Q: The target is a TfoX/Sxy family protein from Chloroflexota.

Target sequence: MAWEKPSQELIDALEAVTPPPPVERRKMFGMPACFVNGYMFAGVFGHTIMLRLPEAEREKLLRNGGEPFAPMGRTMREYVCPPPSLVADRAKLRPWIKKAQAYAESLPPKQPKPRKGVAASRKPPRP

Starting minibinder: SEEELKRELMKLATLVYQGENGKLPDRIFTPEDLRMMDRINAAIEKENYAEAVRLTKQLIKRLEQ

Co-folded model of the target and the binder:
């Protein structure tokens, strides 16, 4: 799967199903993506959409004509591309976008970066 | 060229989406990284492929450090 400039139709399809705030819209590689709490959970890549989902939900899509999200031939573990028929049907796509949002909202806070000043936190994460 | 841009963007995407061999946590972008991404986005939108390639290579170097 390679980067291609996405069609306006695909951009519009994602926009139509993008949930309201607190979901944040951001472009990645010239392609729209959805973020919540700093986690990307949906976006356009090439000629399709990718979703970040729990394993069980990814398996459902893979069994029903979906594909792994594998830019440059390497599968991104928590991501999946829904089948073209789902991408083309906003009413059917919207529930999957909501599942992806909920999954991203369930993830632990991103690991903080080392910071100057008061370096001690209540309990620093272990490596 | 557009083909050169595709190659550099695929390399950048690997660094962005995989993290450490696909393991969590996801990559945390600095504000400067995000600012560079915005410049890349703008260059792509203008179809300024030479500028987009240049900026993409710069961001790749930052992320590989």
């Amino acid at each position: 799967m390679a980067w291609e400039k996405p069609s306006q139709e695909l951009i519009d399809a994602l926009e139509a199903v993008t949930p309201p705030p607190p979901v944040e819209r951001r472009k990645m590689f010239g392609m729209p993506a959805c973020f919540v709490n700093g986690y990307m959970f949906a976006g356009v890549f090439g000629h399709t959409i990718m979703l970040r989902l729990p394993e069980a939900e990814r398996e459902k899509l893979l069994r029903n004509g979906g594909e792994p999200f594998a830019p440059m031939g390497r599968t991104m573990r928590e991501y999946v591309c829904p089948p073209p028929s789902l991408v083309a049907d906003r009413a059917k796509l919207r529930p999957w976008i909501k599942k992806a949002q909920a999954y991203a909202e369930s993830l632990p806070p991103k690991q903080p970066k080392p910071r100057k000043g008061v370096a001690a936190s209540r309990k620093p994460p272990r490596p | 060229s557009e083909e050169e841009l595709k190659r550099e963007l695929m390399k950048l995407a690997t660094l962005v989406y995989q993290g450490e061999n696909g393991k969590l946590p996801d990559r945390i972008f600095t504000p400067e990284d995000l600012r560079m991404m915005d410049r890349i986005n703008a260059a792509i939108e203008k179809e300024n492929y030479a500028e987009a390639v240049r900026l993409t290579k710069q961001l790749i170097k930052r992320l590989e450090q």

A: All structures and binding outcomes here are computed predictions, not assay results.

Q: Could L9E+Q18W+N41Y give the binder a tighter hold on the target?

A: No, the predicted hold is looser. The binder's Leu9 lies against the target's Trp3 and Phe29, a poor setting for a charge, while Gln18 and Asn41 make hydrogen bonds. The mutant has no reliable pose, so the cause stays uncertain.

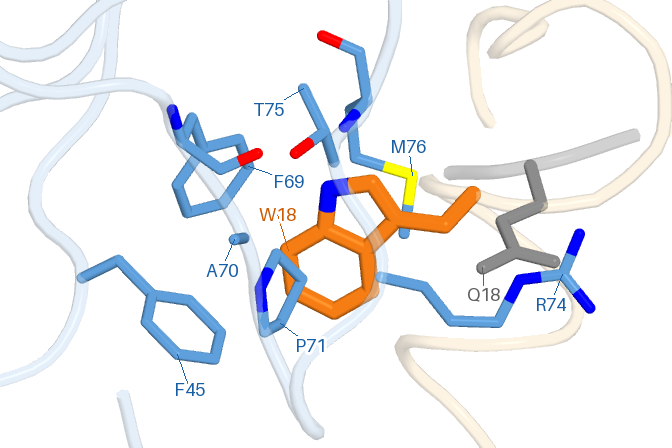
Q18W overlaid on the earlier pose near target Arg74 and Met76, with the old side chain gray, the new orange and target residues blue. These views use one predicted model apiece and draw its polar contacts as dashes; the discussion ignores those that don't recur across predictions.

Q: Following M10Q+A13V+Q18R, how does the binder compare with the running best, still the starting design?

A: It is predicted to bind comparably. In the first helix, Gln10 keeps only target Met72 from methionine's broad contacts, Arg18 loses the hydrogen bond to target Arg74, and Val13 touches the same rings as alanine. The contacts don't explain why these losses are tolerated.

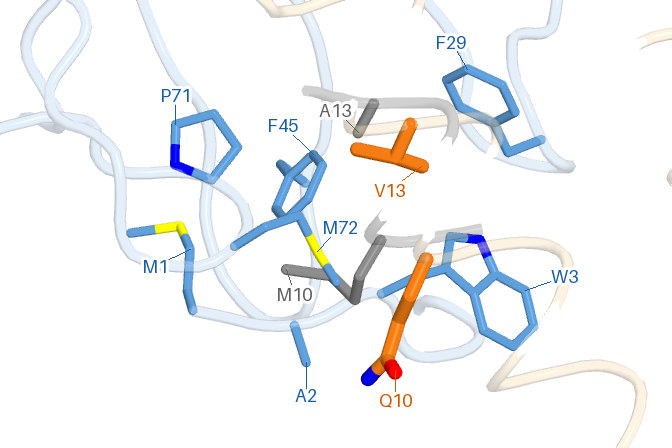
M10Q+A13V near target Trp3, Phe29, Phe45 and Met72.

Q: Is binding impaired by A13V+T14L+F29Q?

A: Not at all; predicted binding is enhanced, and this becomes the running best. The pose shifts, Val13 adds target Pro71, and Leu14 rests on Met72, which threonine only grazed. The binder's loop residue 29 trades contact with target Met28 for a hydrogen bond to the Lys113 backbone. Added nonpolar bulk plausibly helps, though no mutation is isolated.

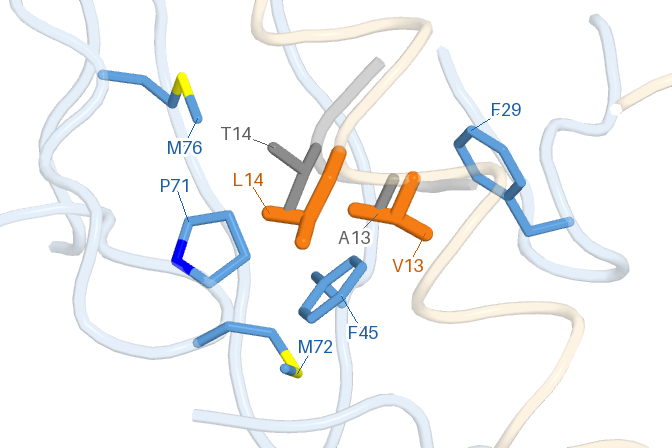
A13V+T14L near target Phe29, Phe45, Pro71 and Met72.

Q: Could K6Y+L9W+L14F tighten the hold?

A: No, the modelled hold is looser. All three rings reach more target residues, but the pose shifts, pulling the binder's Met10 off target Ala2 and Trp3, and Val13 off target Phe29. The bulk may displace the first helix.

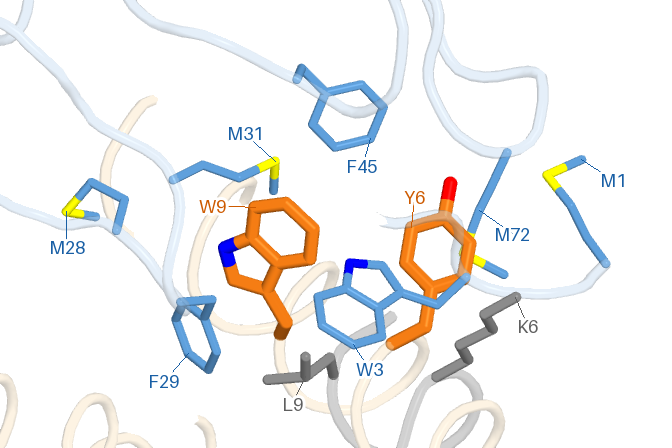
L9W+K6Y near target Trp3, Phe29, Met31 and Phe45.

Q: How does K6M+Q29T+N41Y compare with the running best?

A: Predicted binding is comparable, in a different pose. Met6 keeps target Trp3 and adds Gly46, while Thr29 loses the bond to Lys113. In the second helix, Tyr41 bonds to the target's Phe29 backbone instead of Lys27 and Gly30. Gains and losses may cancel.

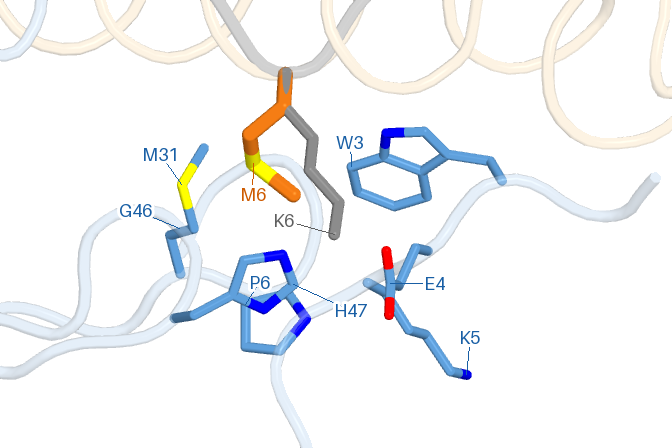
K6M near target Trp3 and Gly46, with the old binder overlaid on the new pose.

Q: Does E2D+N21W+D38L impair binding?

A: Yes, predicted binding is severely impaired, and no dependable pose emerges. The binder's Glu2 and Asn21 have little target contact to lose, but Leu38 cannot replace aspartate's salt bridge with target Arg26. That loss is one possible cause.

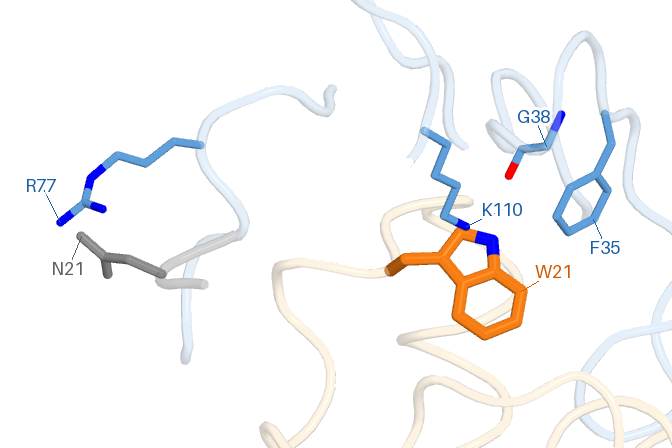
N21W overlaid on the earlier pose near target Phe35, Gly38, Arg77 and Lys110.

Q: Could R7E+M10L+K23Y give a tighter hold?

A: Yes, a much tighter predicted hold, making this the running best. Glu7 meets target Ala2, where arginine had no steady contact, and Leu10 sits against Met1, Ala2 and Trp3. As the pose shifts, the binder's Leu14 and Tyr17 reach target Phe45, and Lys6 forms a backbone-to-backbone hydrogen bond with Trp3. Tyr23 has no steady partner here. A better-seated first helix may explain the gain.

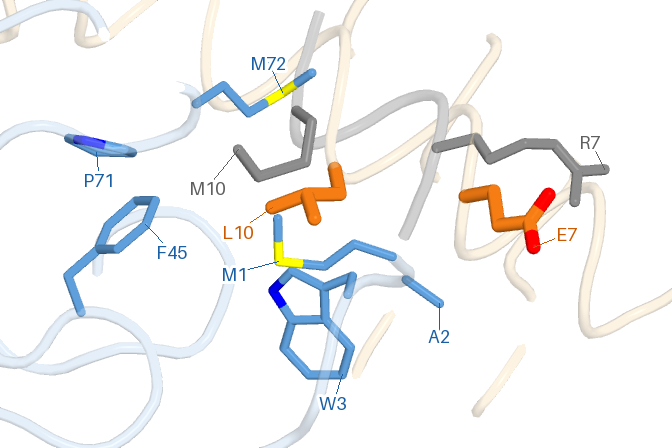
M10L+R7E near target Met1, Ala2 and Trp3.

Q: Following E3Q+P25I+R27Y, how does the binder compare?

A: It is predicted to bind better and becomes the running best. In the loop, Ile25 adds target Met28 to proline's contact with Met40. Tyr27 lies against target Lys113 and bonds to the Gln111 backbone, where arginine had no lasting partner. Gln3, like glutamate, only brushes Ala2, so the loop is the likelier source.

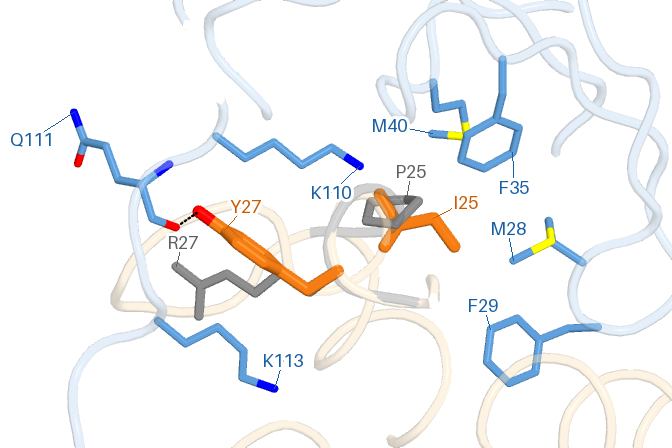
P25I+R27Y near target Met28, Met40, Gln111 and Lys113, with the old binder overlaid on the new pose.

Q: Is binding impaired by K6I+L10M+E64R?

A: No, predicted binding is preserved, leaving the running best in place. Ile6 exchanges the backbone bond for nonpolar contact with target Ala2 and Trp3. Met10 keeps Trp3 and Phe45, while Arg64, in the third helix, forfeits the salt bridge to target Lys116. That bridge appears dispensable.

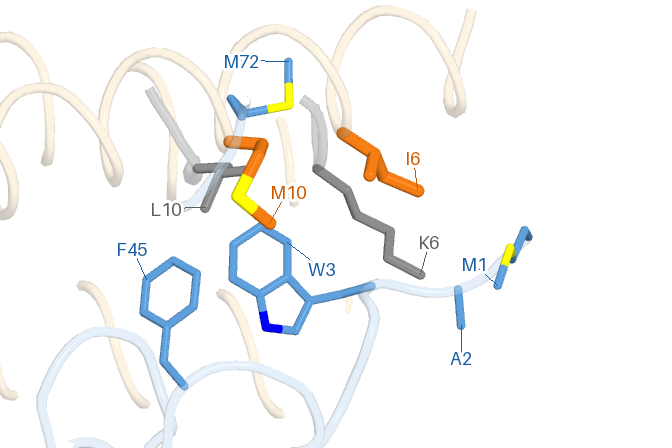
L10M+K6I near target Ala2, Trp3 and Phe45.

Q: Could Q3F+K6V+Y27H strengthen the hold?

A: No, it is predicted to loosen. Phe3 finds no partner, and Val6 swaps the backbone bond for contact with target Ala2 and Trp3. The smaller His27 loses tyrosine's contacts with target Gln111 and Lys113. Since Ile6 makes a similar swap in a tolerated mutant, position 27 is the stronger suspect.

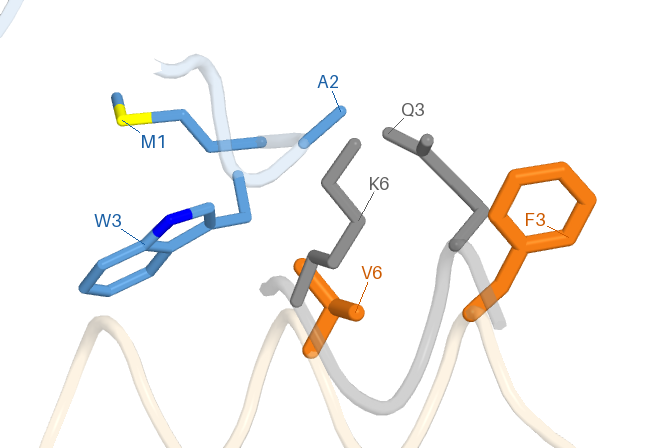
K6V+Q3F near target Met1, Ala2 and Trp3.

Q: How does Y17L+Q18M+T56Y compare with the running best?

A: Predicted binding is far worse. The binder's Tyr17 spans a hydrophobic patch, and the shorter leucine misses target Met40 and Met50. Met18 cannot make glutamine's bond to the target's Arg74 backbone, while Tyr56, like threonine, touches target Phe29. An underfilled patch plausibly contributes.

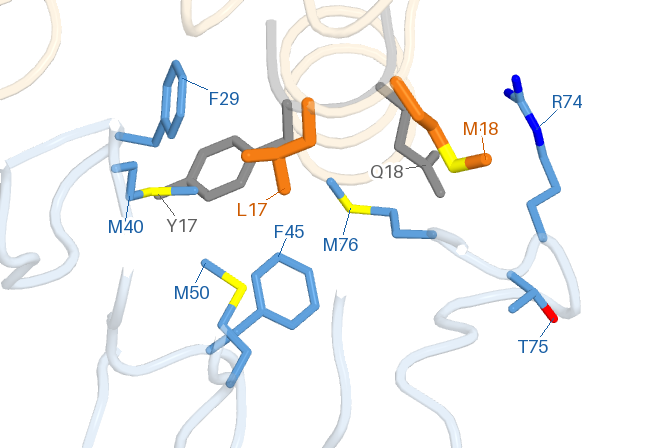
Y17L+Q18M near target Met40, Phe45, Met50 and Arg74.

Q: Does L10M+Q29M+E64H impair binding?

A: No, it is preserved in the prediction. Met10 keeps leucine's partners except target Met72. Met29 gives up glutamine's current hydrogen bond to target Lys110, and His64 loses the Lys116 salt bridge. Neither polar link seems essential.

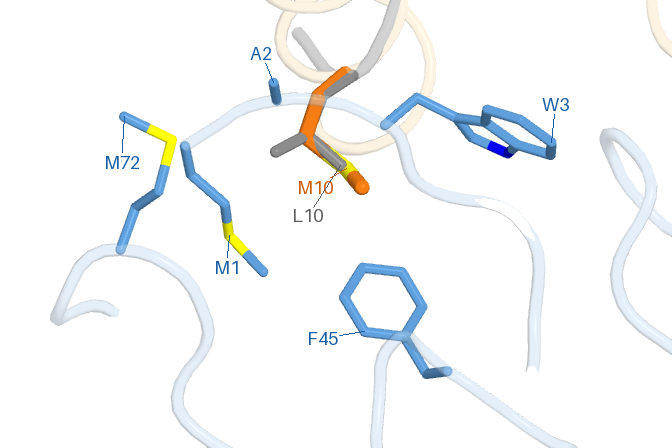
L10M near target Met1, Trp3, Phe45 and Met72.

Q: Could L14F+Y17M+Y23K give a tighter hold?

A: No, a looser one is predicted. Phe14 leaves target Phe45 and Pro71, and Met17 loses Phe29, Met40 and Phe45. In the running best, the binder's Tyr23 now lies against target Arg52, Met76, Glu78 and Tyr79. Lysine there pairs with Glu78 but brings positive charge near Arg52. Each change could cost something.

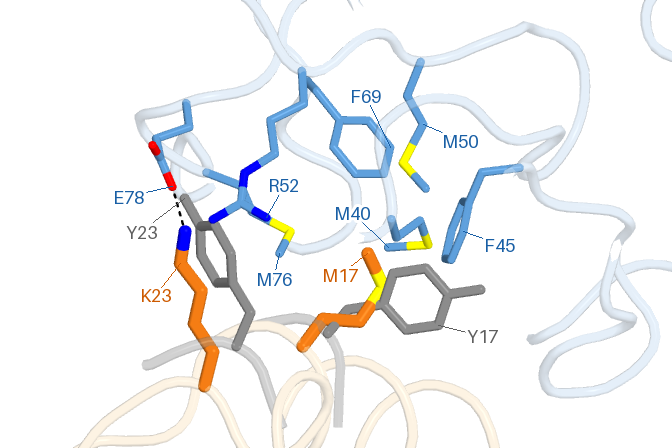
Y17M+Y23K near target Met40, Met50, Arg52 and Glu78.

Q: Following L14E+Q18P+E64K, how does the binder compare?

A: It is predicted to bind worse. Glu14 bonds to the target's Met72 backbone but loses Phe45 and puts a charge among nonpolar groups. Pro18 loses target Arg74 and may distort the helix. Lys64 drops the salt bridge, a loss tolerated before.

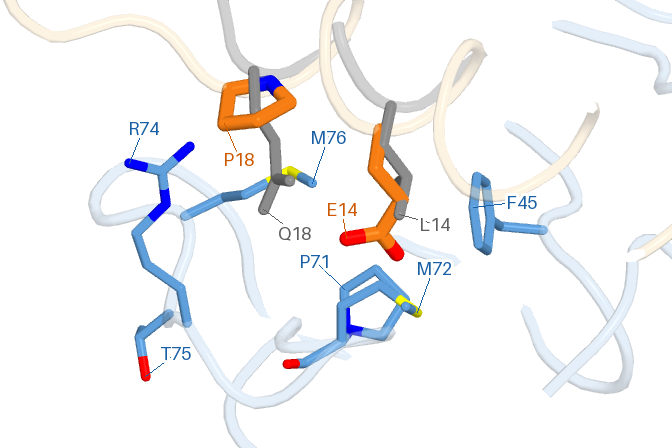
L14E+Q18P near target Phe45, Met72, Arg74 and Met76.

Q: Is binding impaired by L14F+M37Q+Y49E?

A: Yes, heavily, according to the prediction. Phe14 again misses target Phe45. In the second helix, Gln37 only skims target Met28 and Phe29, which methionine covered, and in the third, Glu49 loses tyrosine's contact with Trp3. The pose shifts, perhaps because several hydrophobic supports weaken together.

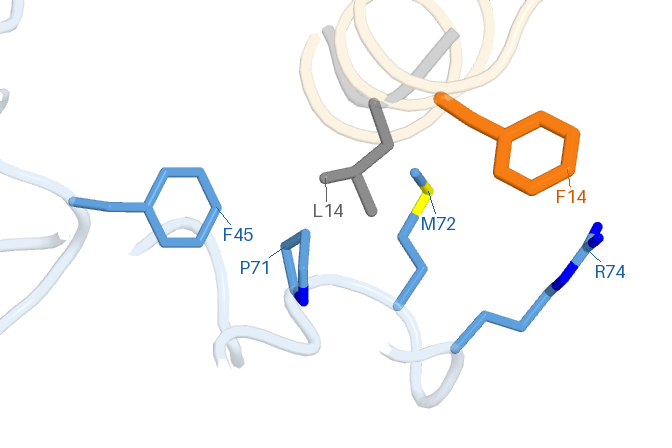
L14F near target Phe45, Pro71, Met72 and Arg74.

Q: Could L14S+Q18E+Y23Q tighten the hold?

A: No, the computed hold is looser. The small Ser14 keeps only target Met72, and Glu18 lacks the amide to donate a bond to the Arg74 backbone. Gln23 bonds to target Arg52 and Tyr79 but loses Met76 and Glu78. The new hydrogen bonds apparently cannot offset the lost packing.

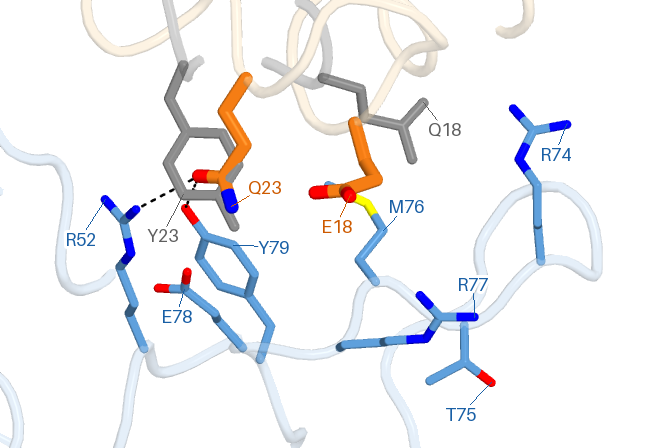
Y23Q+Q18E near target Arg52, Arg74, Met76 and Tyr79.

Q: How does L9M+N21L+I28L compare with the running best?

A: Predicted binding is worse. Met9 adds target Phe29, but Leu21 loses Pro114. Leu28 lacks isoleucine's backbone bond to target Arg26 and hardly meets Met28. Isoleucine's branching near the backbone may help keep the loop extended.

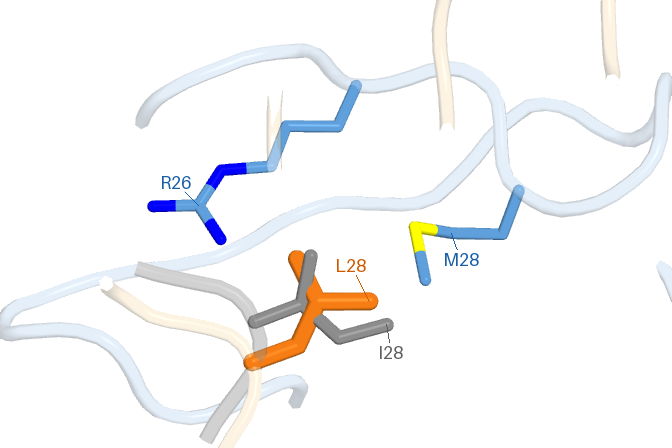
I28L near target Arg26 and Met28.

Q: Does N21W+Q29E+Q65Y impair binding?

A: No, predicted binding is preserved. Trp21 adds target Lys113 to Pro114, Glu29 turns the Lys110 hydrogen bond into a salt bridge, and Tyr65 stays peripheral. Tryptophan at 21 is therefore tolerated in this setting, though the added contacts bring no clear benefit.

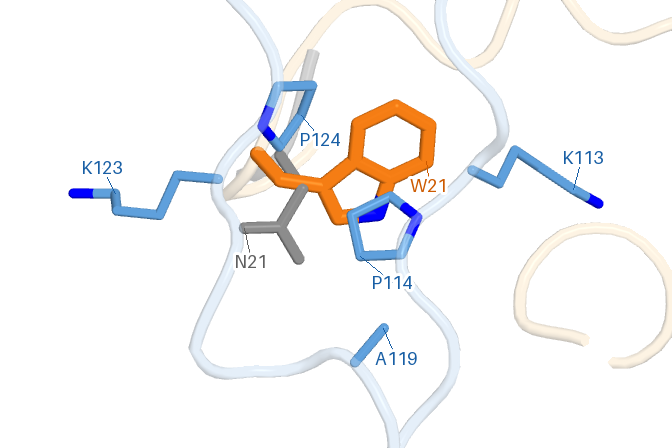
N21W near target Lys113 and Pro114.

Q: Could L10Q+Q18R+I25Y give a tighter hold?

A: No, the predicted hold is looser. Gln10 loses target Phe45 and Met72, and Arg18 keeps its backbone bond but sits near the like-charged Arg74. Tyr25 leaves target Met28 for Met76 and Tyr79, while the binder's Tyr23 loses Arg52 and its bond to Glu78. Gln10 and Arg18 were tolerated together in an earlier design, so crowding by Tyr25 may matter.

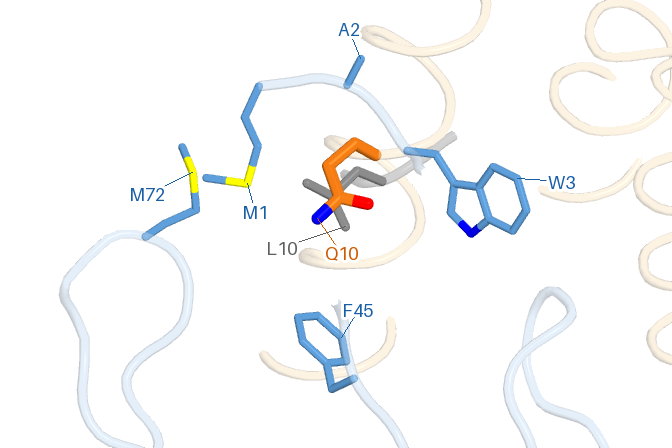
L10Q near target Trp3, Phe45 and Met72.

Q: Which design is best overall?

A: The one combining A13V+T14L+F29Q, R7E+M10L+K23Y and E3Q+P25I+R27Y. It is predicted to bind far better than the start, with a confidently modelled interface.

Final sequence: SEQELKEELLKLVLLVYQGENGYLIDYIQTPEDLRMMDRINAAIEKENYAEAVRLTKQLIKRLEQ

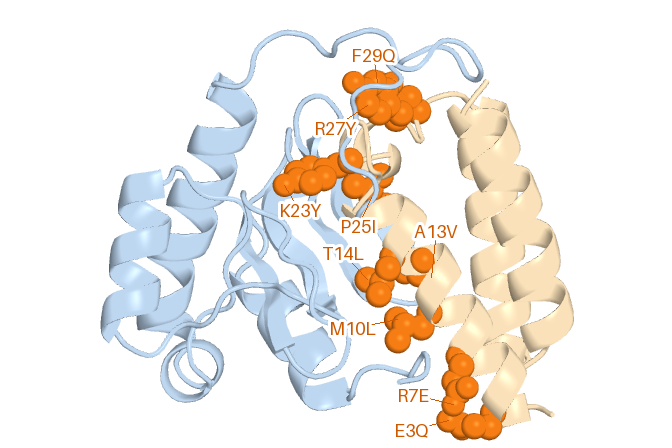
The final complex, with the target pale blue, the binder pale orange and side chains that differ from the start as orange spheres.

Q: What does this target want from a binder?

A: The predictions favor a hydrophobic first helix against the target's Trp3, Phe29, Phe45 and Met72, with leucine or methionine at binder position 10, valine at 13 and leucine at 14. Tyr17 reaches on to target Met40 and Met50, and Gln18 bonds to the Arg74 backbone. In the binder's loop they favor tyrosines at 23 and 27, isoleucines at 25 and 28, and Asp26 paired with target Arg52. The binder's Met37 and Tyr49 add nonpolar support, and Asn41 bonds to target backbone, while positions 29 and 64 are permissive.

Because mutations come in groups, the cautions are inferences. The predictions disfavor an aromatic, charged or small polar residue at 14, a smaller side chain at 17, and polar replacements at the hydrophobic supports. They also weigh against extra bulk that moves the first helix, even when it adds contacts.